Engineer: The target is preprotein translocase subunit SecB from Eubacteriaceae: MSDQIKPLDNFFLLNYSIVKFDFSSDFAEYKAEDPEITRKFNVNNEIVDVSKKEDGFYATIIVNMNLSIQSDHQNLFLNSSIIGSFYSDQMEQEEFEHTFKTFGCSSLYELLKSTTHNFLSQAVPGDRIILPFIKFQE

The starting minibinder is: MKSKLKIRLPLSKLAKFRFKNLKGRAKEFFSKYPKFKKSFSFAIAFLSFAFKMAKQNGFTPKIRIDISLSDGKLIIKFSLDAQPQK

Computed backbone of the complex, before any changes:
């Protein structure tokens, strides 16, 4: 018996956009092992809208990401946001809300993270800046 | 002296106007940081892509690039901000 990998048929990302991308840098070389660097990273989300329509449930969410890398010799700030919309016609309201708050938010964060990694790899000299996984709960 | 040079340009006009006025200083800076020329071009391409995507999805994006020199330190800010269209 073999299991097939299939697309989900009960939860969809309809669209997404980066709607904030504020990057500020003095372009100092980043050294990942430097003990004098203070690193701050914050991720949060905002539920813009949740609605039930005749054809199913819709939700629109913003995921915000804030990165700060600072020392006497380095100042780098990145504040960015991604908005996305989700849809399901095969879930109850409680299941849909749980799914977009966890899987939906995580998916948007990973999209923003991938974009951020690509940008920082080109814009920041020195070592790579790698962002962590984030577990969205509730 | 604590002067702050700030250059605020629409993306399409950045290189034409401000580069001409800062020609010698810009060339000197880019000779010290040749990697920065490539990073600047990539940042513009990235922001242009994000601008187009936001616009296609009904947002009203705005791109801003600020270049400042403070106490001999060059700071560059790349900014995209979008608002939803009704």
């Amino acid at each position: 018996m073999s299991d097939q990998i299939k697309p989900l048929d009960n939860f969809f990302l309809l669209n997404y956009s980066i709607v904030k991308f504020d990057f500020s840098s003095d372009f100092a070389e980043y050294k990942a092992e430097d003990p004098e660097i203070t690193r701050k990273f914050n991720v949060n989300n905002e539920i813009v809208d949740v609605s039930k329509k005749e054809d199913g449930f819709y939700a629109t969410i913003i995921v915000n990401m804030n990165l700060s890398i600072q020392s006497d010799h380095q100042n780098l700030f990145l504040n960015s946001s991604i908005i996305g919309s989700f849809y399901s016609d095969q879930m109850e309201q409680e299941e849909f809300e749980h799914t977009f708050k966890t899987f939906g938010c995580s998916s948007l964060y990973e999209l923003l993270k991938s974009t951020t990694h690509n940008f920082l790899s080109q814009a920041v000299p020195g070592d790579r800046i790698i962002l962590p996984f984030i577990k969205f709960q509730e | 002296m604590k002067s702050k040079l700030k250059i605020r340009l629409p993306l399409s006009k950045l290189a034409k106007f401000r580069f001409k006025n800062l020609k010698g200083r810009a060339k000197e800076f880019f000779s010290k940081y040749p990697k920065f020329k490539k990073s600047f071009s990539f940042a513009i391409a990235f922001l242009s892509f994000a601008f187009k995507m936001a616009k296609q999805n009904g947002f009203t994006p705005k791109i801003r690039i600020d270049i400042s020199l403070s106490d001999g330190k060059l700071i560059i800010k790349f900014s995209l901000d979008a608002q939803p269209q009704k």

Analyst: Every structure and binding outcome here is computed rather than measured.

Engineer: What do the binder swaps F59->Q, L74->I and L80->A do? F59 rests on target S17, V19 and I83, and L74 grazes S25 and D26. L80 touches target I18 and V19 and pairs backbones with F21.

Analyst: The mutant is far inferior by the score, with no reliable docked structure. Two hydrophobic anchors become polar or small together, which probably explains it, though neither can be singled out.

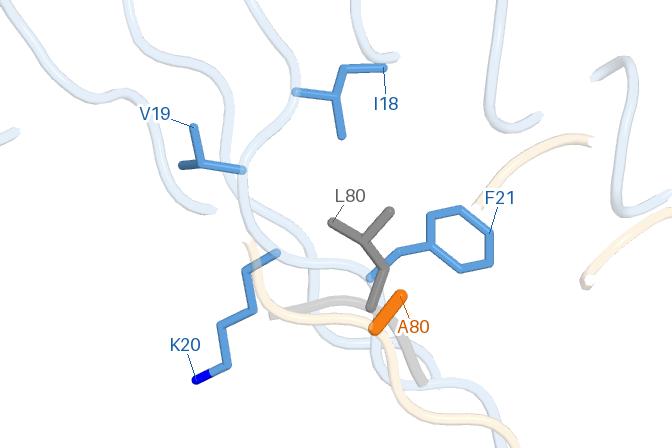
L80->A beside target I18, V19, K20 and F21, with the old side chain gray, the new one orange and target residues blue. The close-ups each come from a single predicted structure, whose polar contacts are dashed; the description keeps to bonds found in a majority of the models.

Engineer: And K77->R, D81->A and A82->P, all in binder strand 3? K77 lies against target S24, D81 brushes V19, and A82 hydrogen-bonds to the V19 backbone.

Analyst: This is a poorer predicted binder. R77 reaches target D22, but A81 and P82 hold no lasting contact, and the backbone bonds to target F21 and S25 also disappear. Proline lacks an amide hydrogen, so it plausibly disrupts the pairing of binder and target strands.

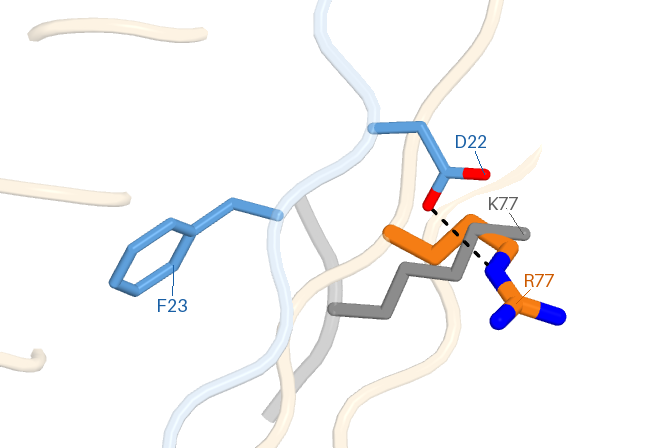
K77->R near target D22 and F23, with the parent overlaid on the mutant's pose.

Engineer: What about F36->Q, F46->L and A54->L in binder helix 3? F36 touches target F27, F46 sits against F21, T115 and F119, and A54 skims S17 and I18.

Analyst: The mutant underperforms badly in silico, and its placement is uncertain. Removing two rings that meet target phenylalanines is the likely cost.

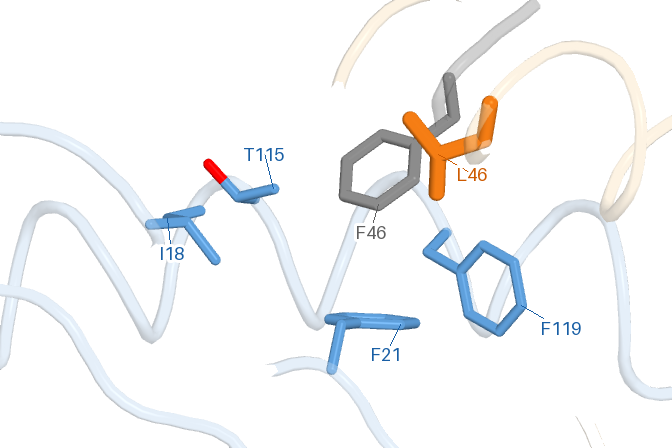
F46->L among target I18, F21, T115 and F119.

Engineer: How do L47->M, K77->M and A82->L fare? L47 only grazes target F21, K77 contacts S24, and A82 fits against V19.

Analyst: They give a much poorer predicted binder with no dependable pose. Leucine may crowd the strand pairing at binder position 82, but the contacts cannot establish that.

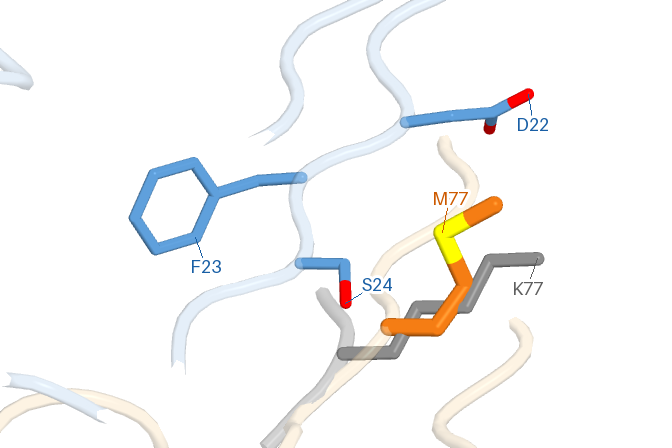
K77->M beside target D22, F23 and S24.

Engineer: Consider M53->F and I75->Y. M53 leans on target Y16, and I75 lightly touches S24 through D26.

Analyst: By the score it is level with the parent, which stays. F53 adds target S17, and Y75 lies on D26 and N75, while binder N57 loses its hydrogen bond to S17. Gains and losses may cancel.

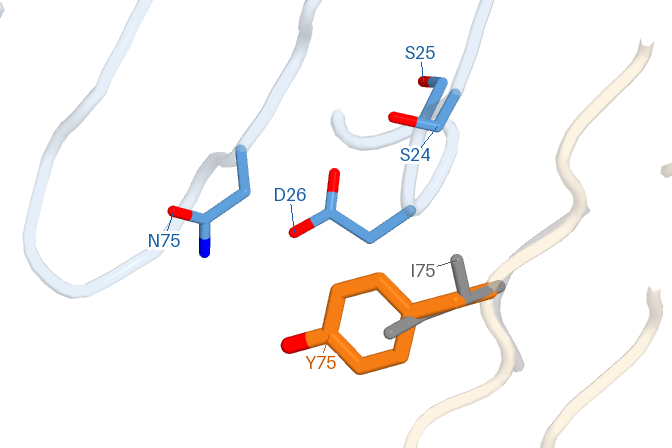
I75->Y near target S24, S25, D26 and N75.

Engineer: What happens with L47->I, N57->R and L74->Y? N57 hydrogen-bonds to target S17 and the Y16 backbone. L47 brushes target F21, and L74 brushes S25 and D26.

Analyst: Predicted binding is about the same, so none is kept. R57 retains the bond to target Y16 and rests against S17, while I47 and Y74 remain marginal. The new residues seem to do much the same jobs.

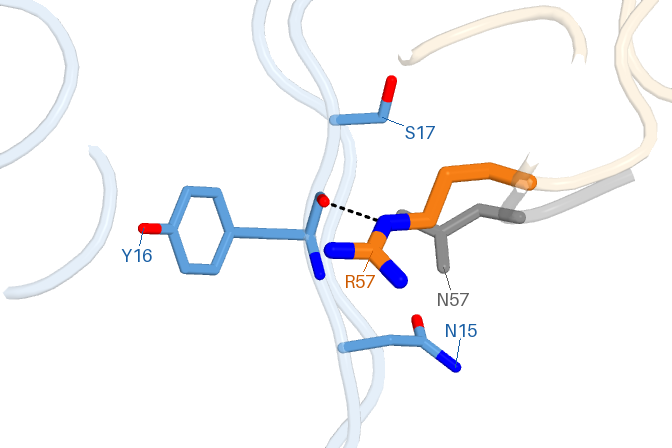
N57->R alongside target N15, Y16 and S17.

Engineer: And F42->S, K73->R and D81->W? F42 covers target N118, F119 and Q122. K73 has slight contact with target D26 and N75, as D81 does with V19.

Analyst: In silico it roughly matches the parent, which stays. S42 hydrogen-bonds to target Q122, R73 forms a salt bridge with D26, and W81 hardly engages. Binder position 42 apparently can do without a ring, perhaps because polar contacts compensate.

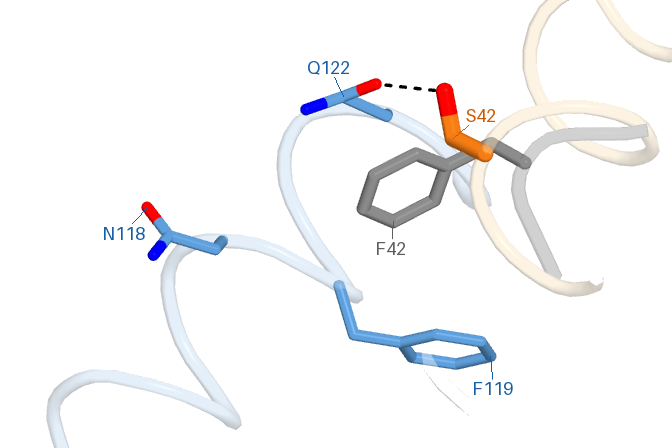
F42->S facing target N118, F119 and Q122.

Engineer: What about A50->R with A54->L in binder helix 3? A50 has no lasting target contact, and A54 just reaches target S17 and I18.

Analyst: The pair is superior by the score and becomes the parent. L54 settles on target V19, whereas R50 only grazes I18 and T115. Better hydrophobic packing is a plausible reason, although neither swap is tested alone. It also suggests that A54->L was not the main problem when it accompanied F36->Q and F46->L.

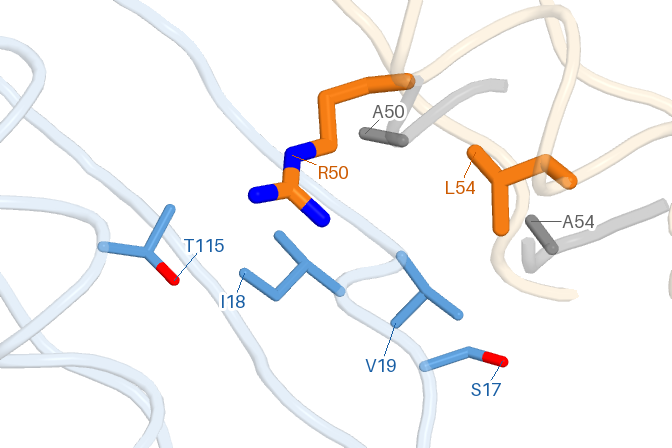
A54->L and A50->R near target S17, I18, V19 and T115.

Engineer: On that parent, what do F42->Q and L80->N do? F42 touches target F119 and Q122, and L80 meets F21 through both packing and a backbone bond.

Analyst: Predicted binding is far poorer, and no convincing complex emerges. Since serine was tolerated at binder position 42, suspicion falls on N80, which would put a polar amide against a target ring.

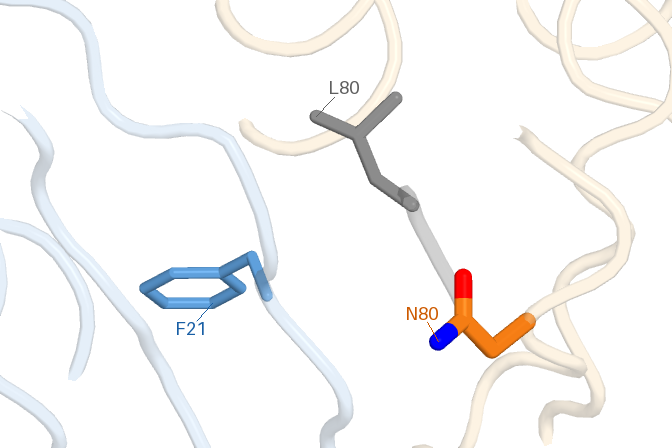
L80->N beside target F21, with the mutant overlaid on the parent's pose.

Engineer: And F46->R with L80->E? Both original residues contact target F21, and F46 also meets T115 and F119.

Analyst: This mutant is heavily inferior by the score and cannot be placed with confidence. Both swaps bring charge to a largely nonpolar patch, where shedding water would likely be costly.

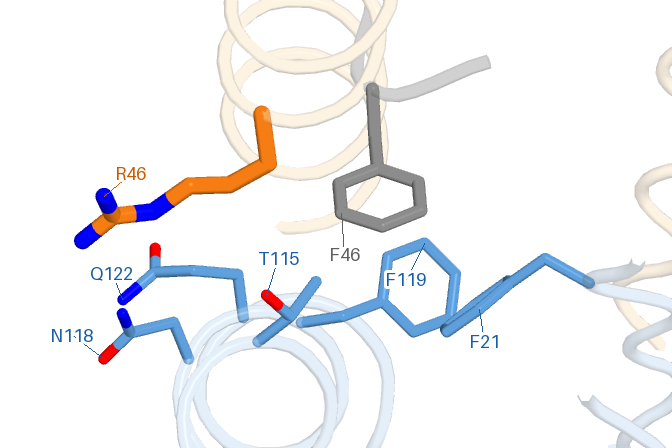
F46->R near target F21, T115, N118, F119 and Q122.

Engineer: How about L54->K and Q83->R? L54 rests on target V19, while Q83 skims V19, K20, I62 and S81.

Analyst: It underperforms by a wide margin in silico, without a trustworthy pose. Lysine probably suits target V19 poorly, and R83 might be repelled by target K20, but the effects are not separated.

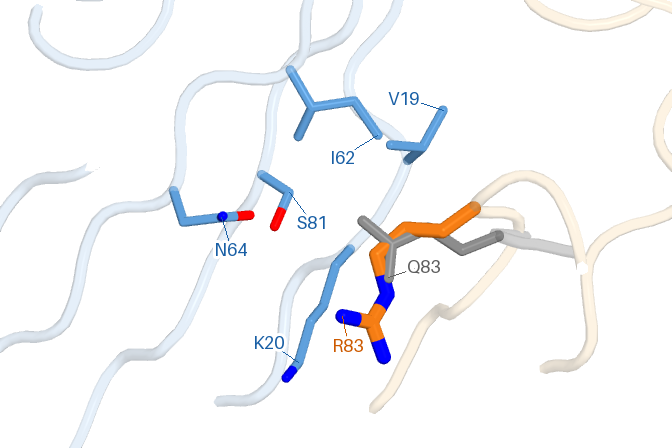
Q83->R near target V19, K20, I62, N64 and S81.

Engineer: What of K35->W and A43->V in binder helix 3? K35 makes no regular target contact, and A43 touches target F119.

Analyst: The result is a better predicted binder, and both swaps carry forward. W35 reaches target P125, V43 spans F23 and F119, and binder F42 gains target A123. The added hydrophobic bulk probably fills space between the helix and the target.

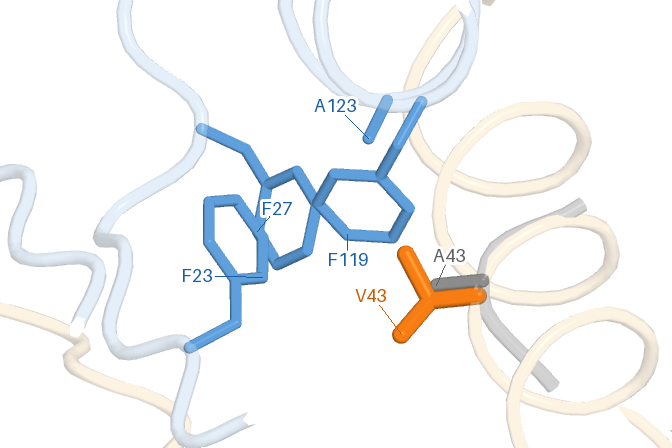
A43->V among target F23, F27, F119 and A123.

Engineer: Take F42->T, K77->H and L80->I. F42 now lies on target F119, Q122 and A123, K77 brushes F23 and S24, and L80 holds only its backbone bond to F21.

Analyst: This mutant outperforms the parent in silico and replaces it. T42 keeps the same neighbours, H77 hydrogen-bonds to target D22 and touches S24, and I80 restores packing on F21. Binder W35 shifts from target P125 to D26, with which binder K73 now forms a salt bridge. Isoleucine is hydrophobic and favors strands, which may help, but the credit belongs to the three swaps jointly.

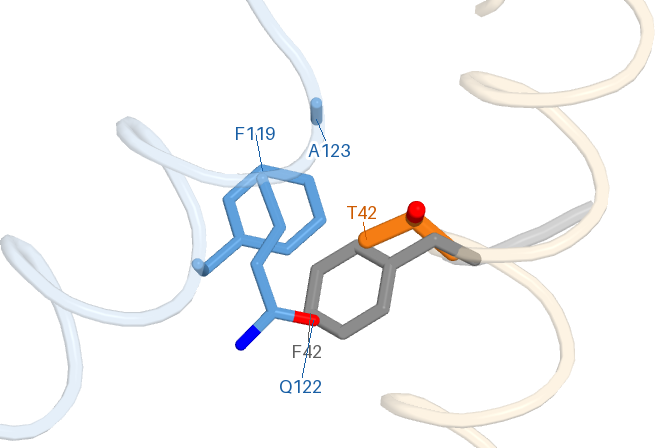
F42->T against target F119, Q122 and A123.

Engineer: What do G24->A, Y33->S and F78->I do? Binder G24 and Y33 have no stable target contacts. F78 nestles against target F21, F23 and F119 and pairs backbones with F23.

Analyst: By the score, the mutant is far inferior. I78 keeps both interactions with target F23 but loses F21 and F119, and binder T42 lets go of target F119 and A123. Isoleucine seems too short to bridge the rings, although A24 and S33, still away from the target, could affect the binder's fold.

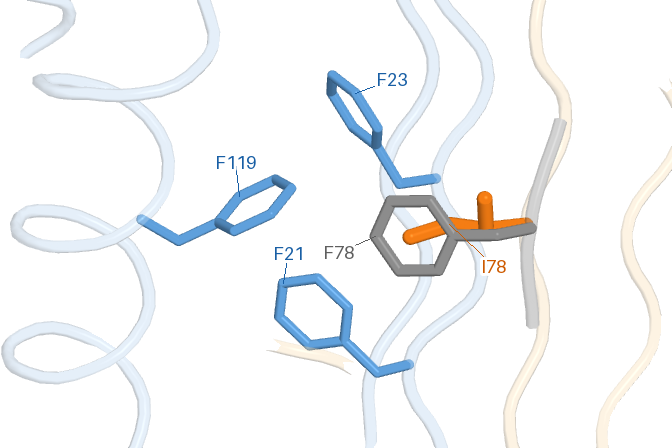
F78->I beside target F21, F23 and F119.

Engineer: And K73->R with F78->I? Binder K73 packs and forms a salt bridge with target D26, and bonds to the D72 backbone. F78 touches those three target phenylalanines.

Analyst: Again it is a much poorer predicted binder. R73 retains only the salt bridge, and I78 once more misses target F21 and F119. K73->R appeared earlier in a neutral mutant, so the shared loss of the ring at binder position 78 is the likelier cause.

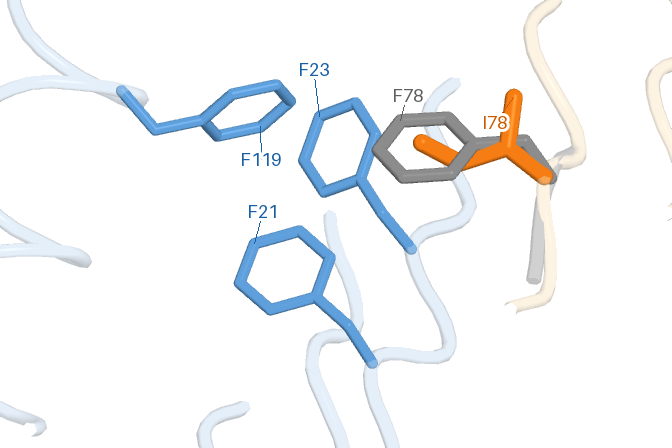
F78->I with target F21, F23 and F119.

Engineer: What about K38->R and A45->L in binder helix 3? K38 grazes target Q122, and A45 has no persistent target contact.

Analyst: The mutant is on a par with the parent in silico and is not kept. R38 hydrogen-bonds to the target Q122 backbone, L45 stays out of contact, and binder W35 and K73 lose their packing on target D26. The new bond may merely offset that loss.

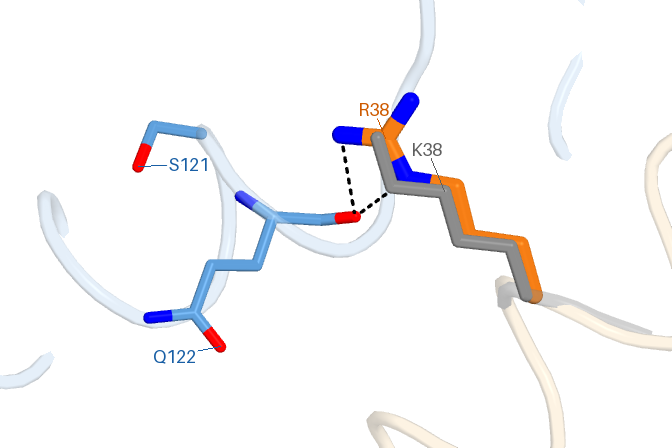
K38->R near target S121 and Q122.

Engineer: Which design is best overall?

Analyst: The one carrying K35->W, F42->T, A43->V, A50->R, A54->L, K77->H and L80->I. It is far superior to the start by the score, with a confidently modelled interface: MKSKLKIRLPLSKLAKFRFKNLKGRAKEFFSKYPWFKKSFSTVIAFLSFRFKMLKQNGFTPKIRIDISLSDGKLIIHFSIDAQPQK

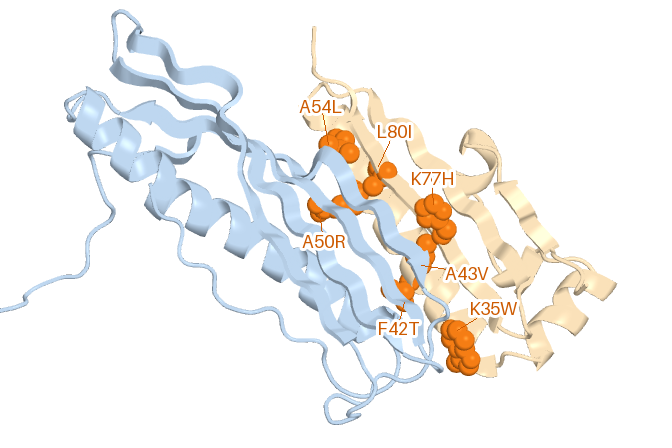
The final complex, with the target pale blue, the binder pale orange and side chains that differ from the start as orange spheres.

Engineer: So what does this target want from a binder?

Analyst: The predictions favor a strand that pairs with the target backbone at V19, F21, F23 and S25, through binder A82, I80, F78 and I76, beside a helix covering the nonpolar surface. They favor rings at binder positions 46 and 78 against target F21 and F119, and a branched hydrophobic residue at 80. The best design also has binder V43 on target F119, and L54 and F59 on target V19.

At the margins, binder position 42 accepts a small polar residue, binder H77 suits target D22, and binder K73 and W35 meet target D26. The predictions argue against proline in the pairing strand, smaller side chains at binder 46 or 78, and polar or charged ones at 46, 54, 59 or 80. Each of these lessons is inferred from swaps made in combination.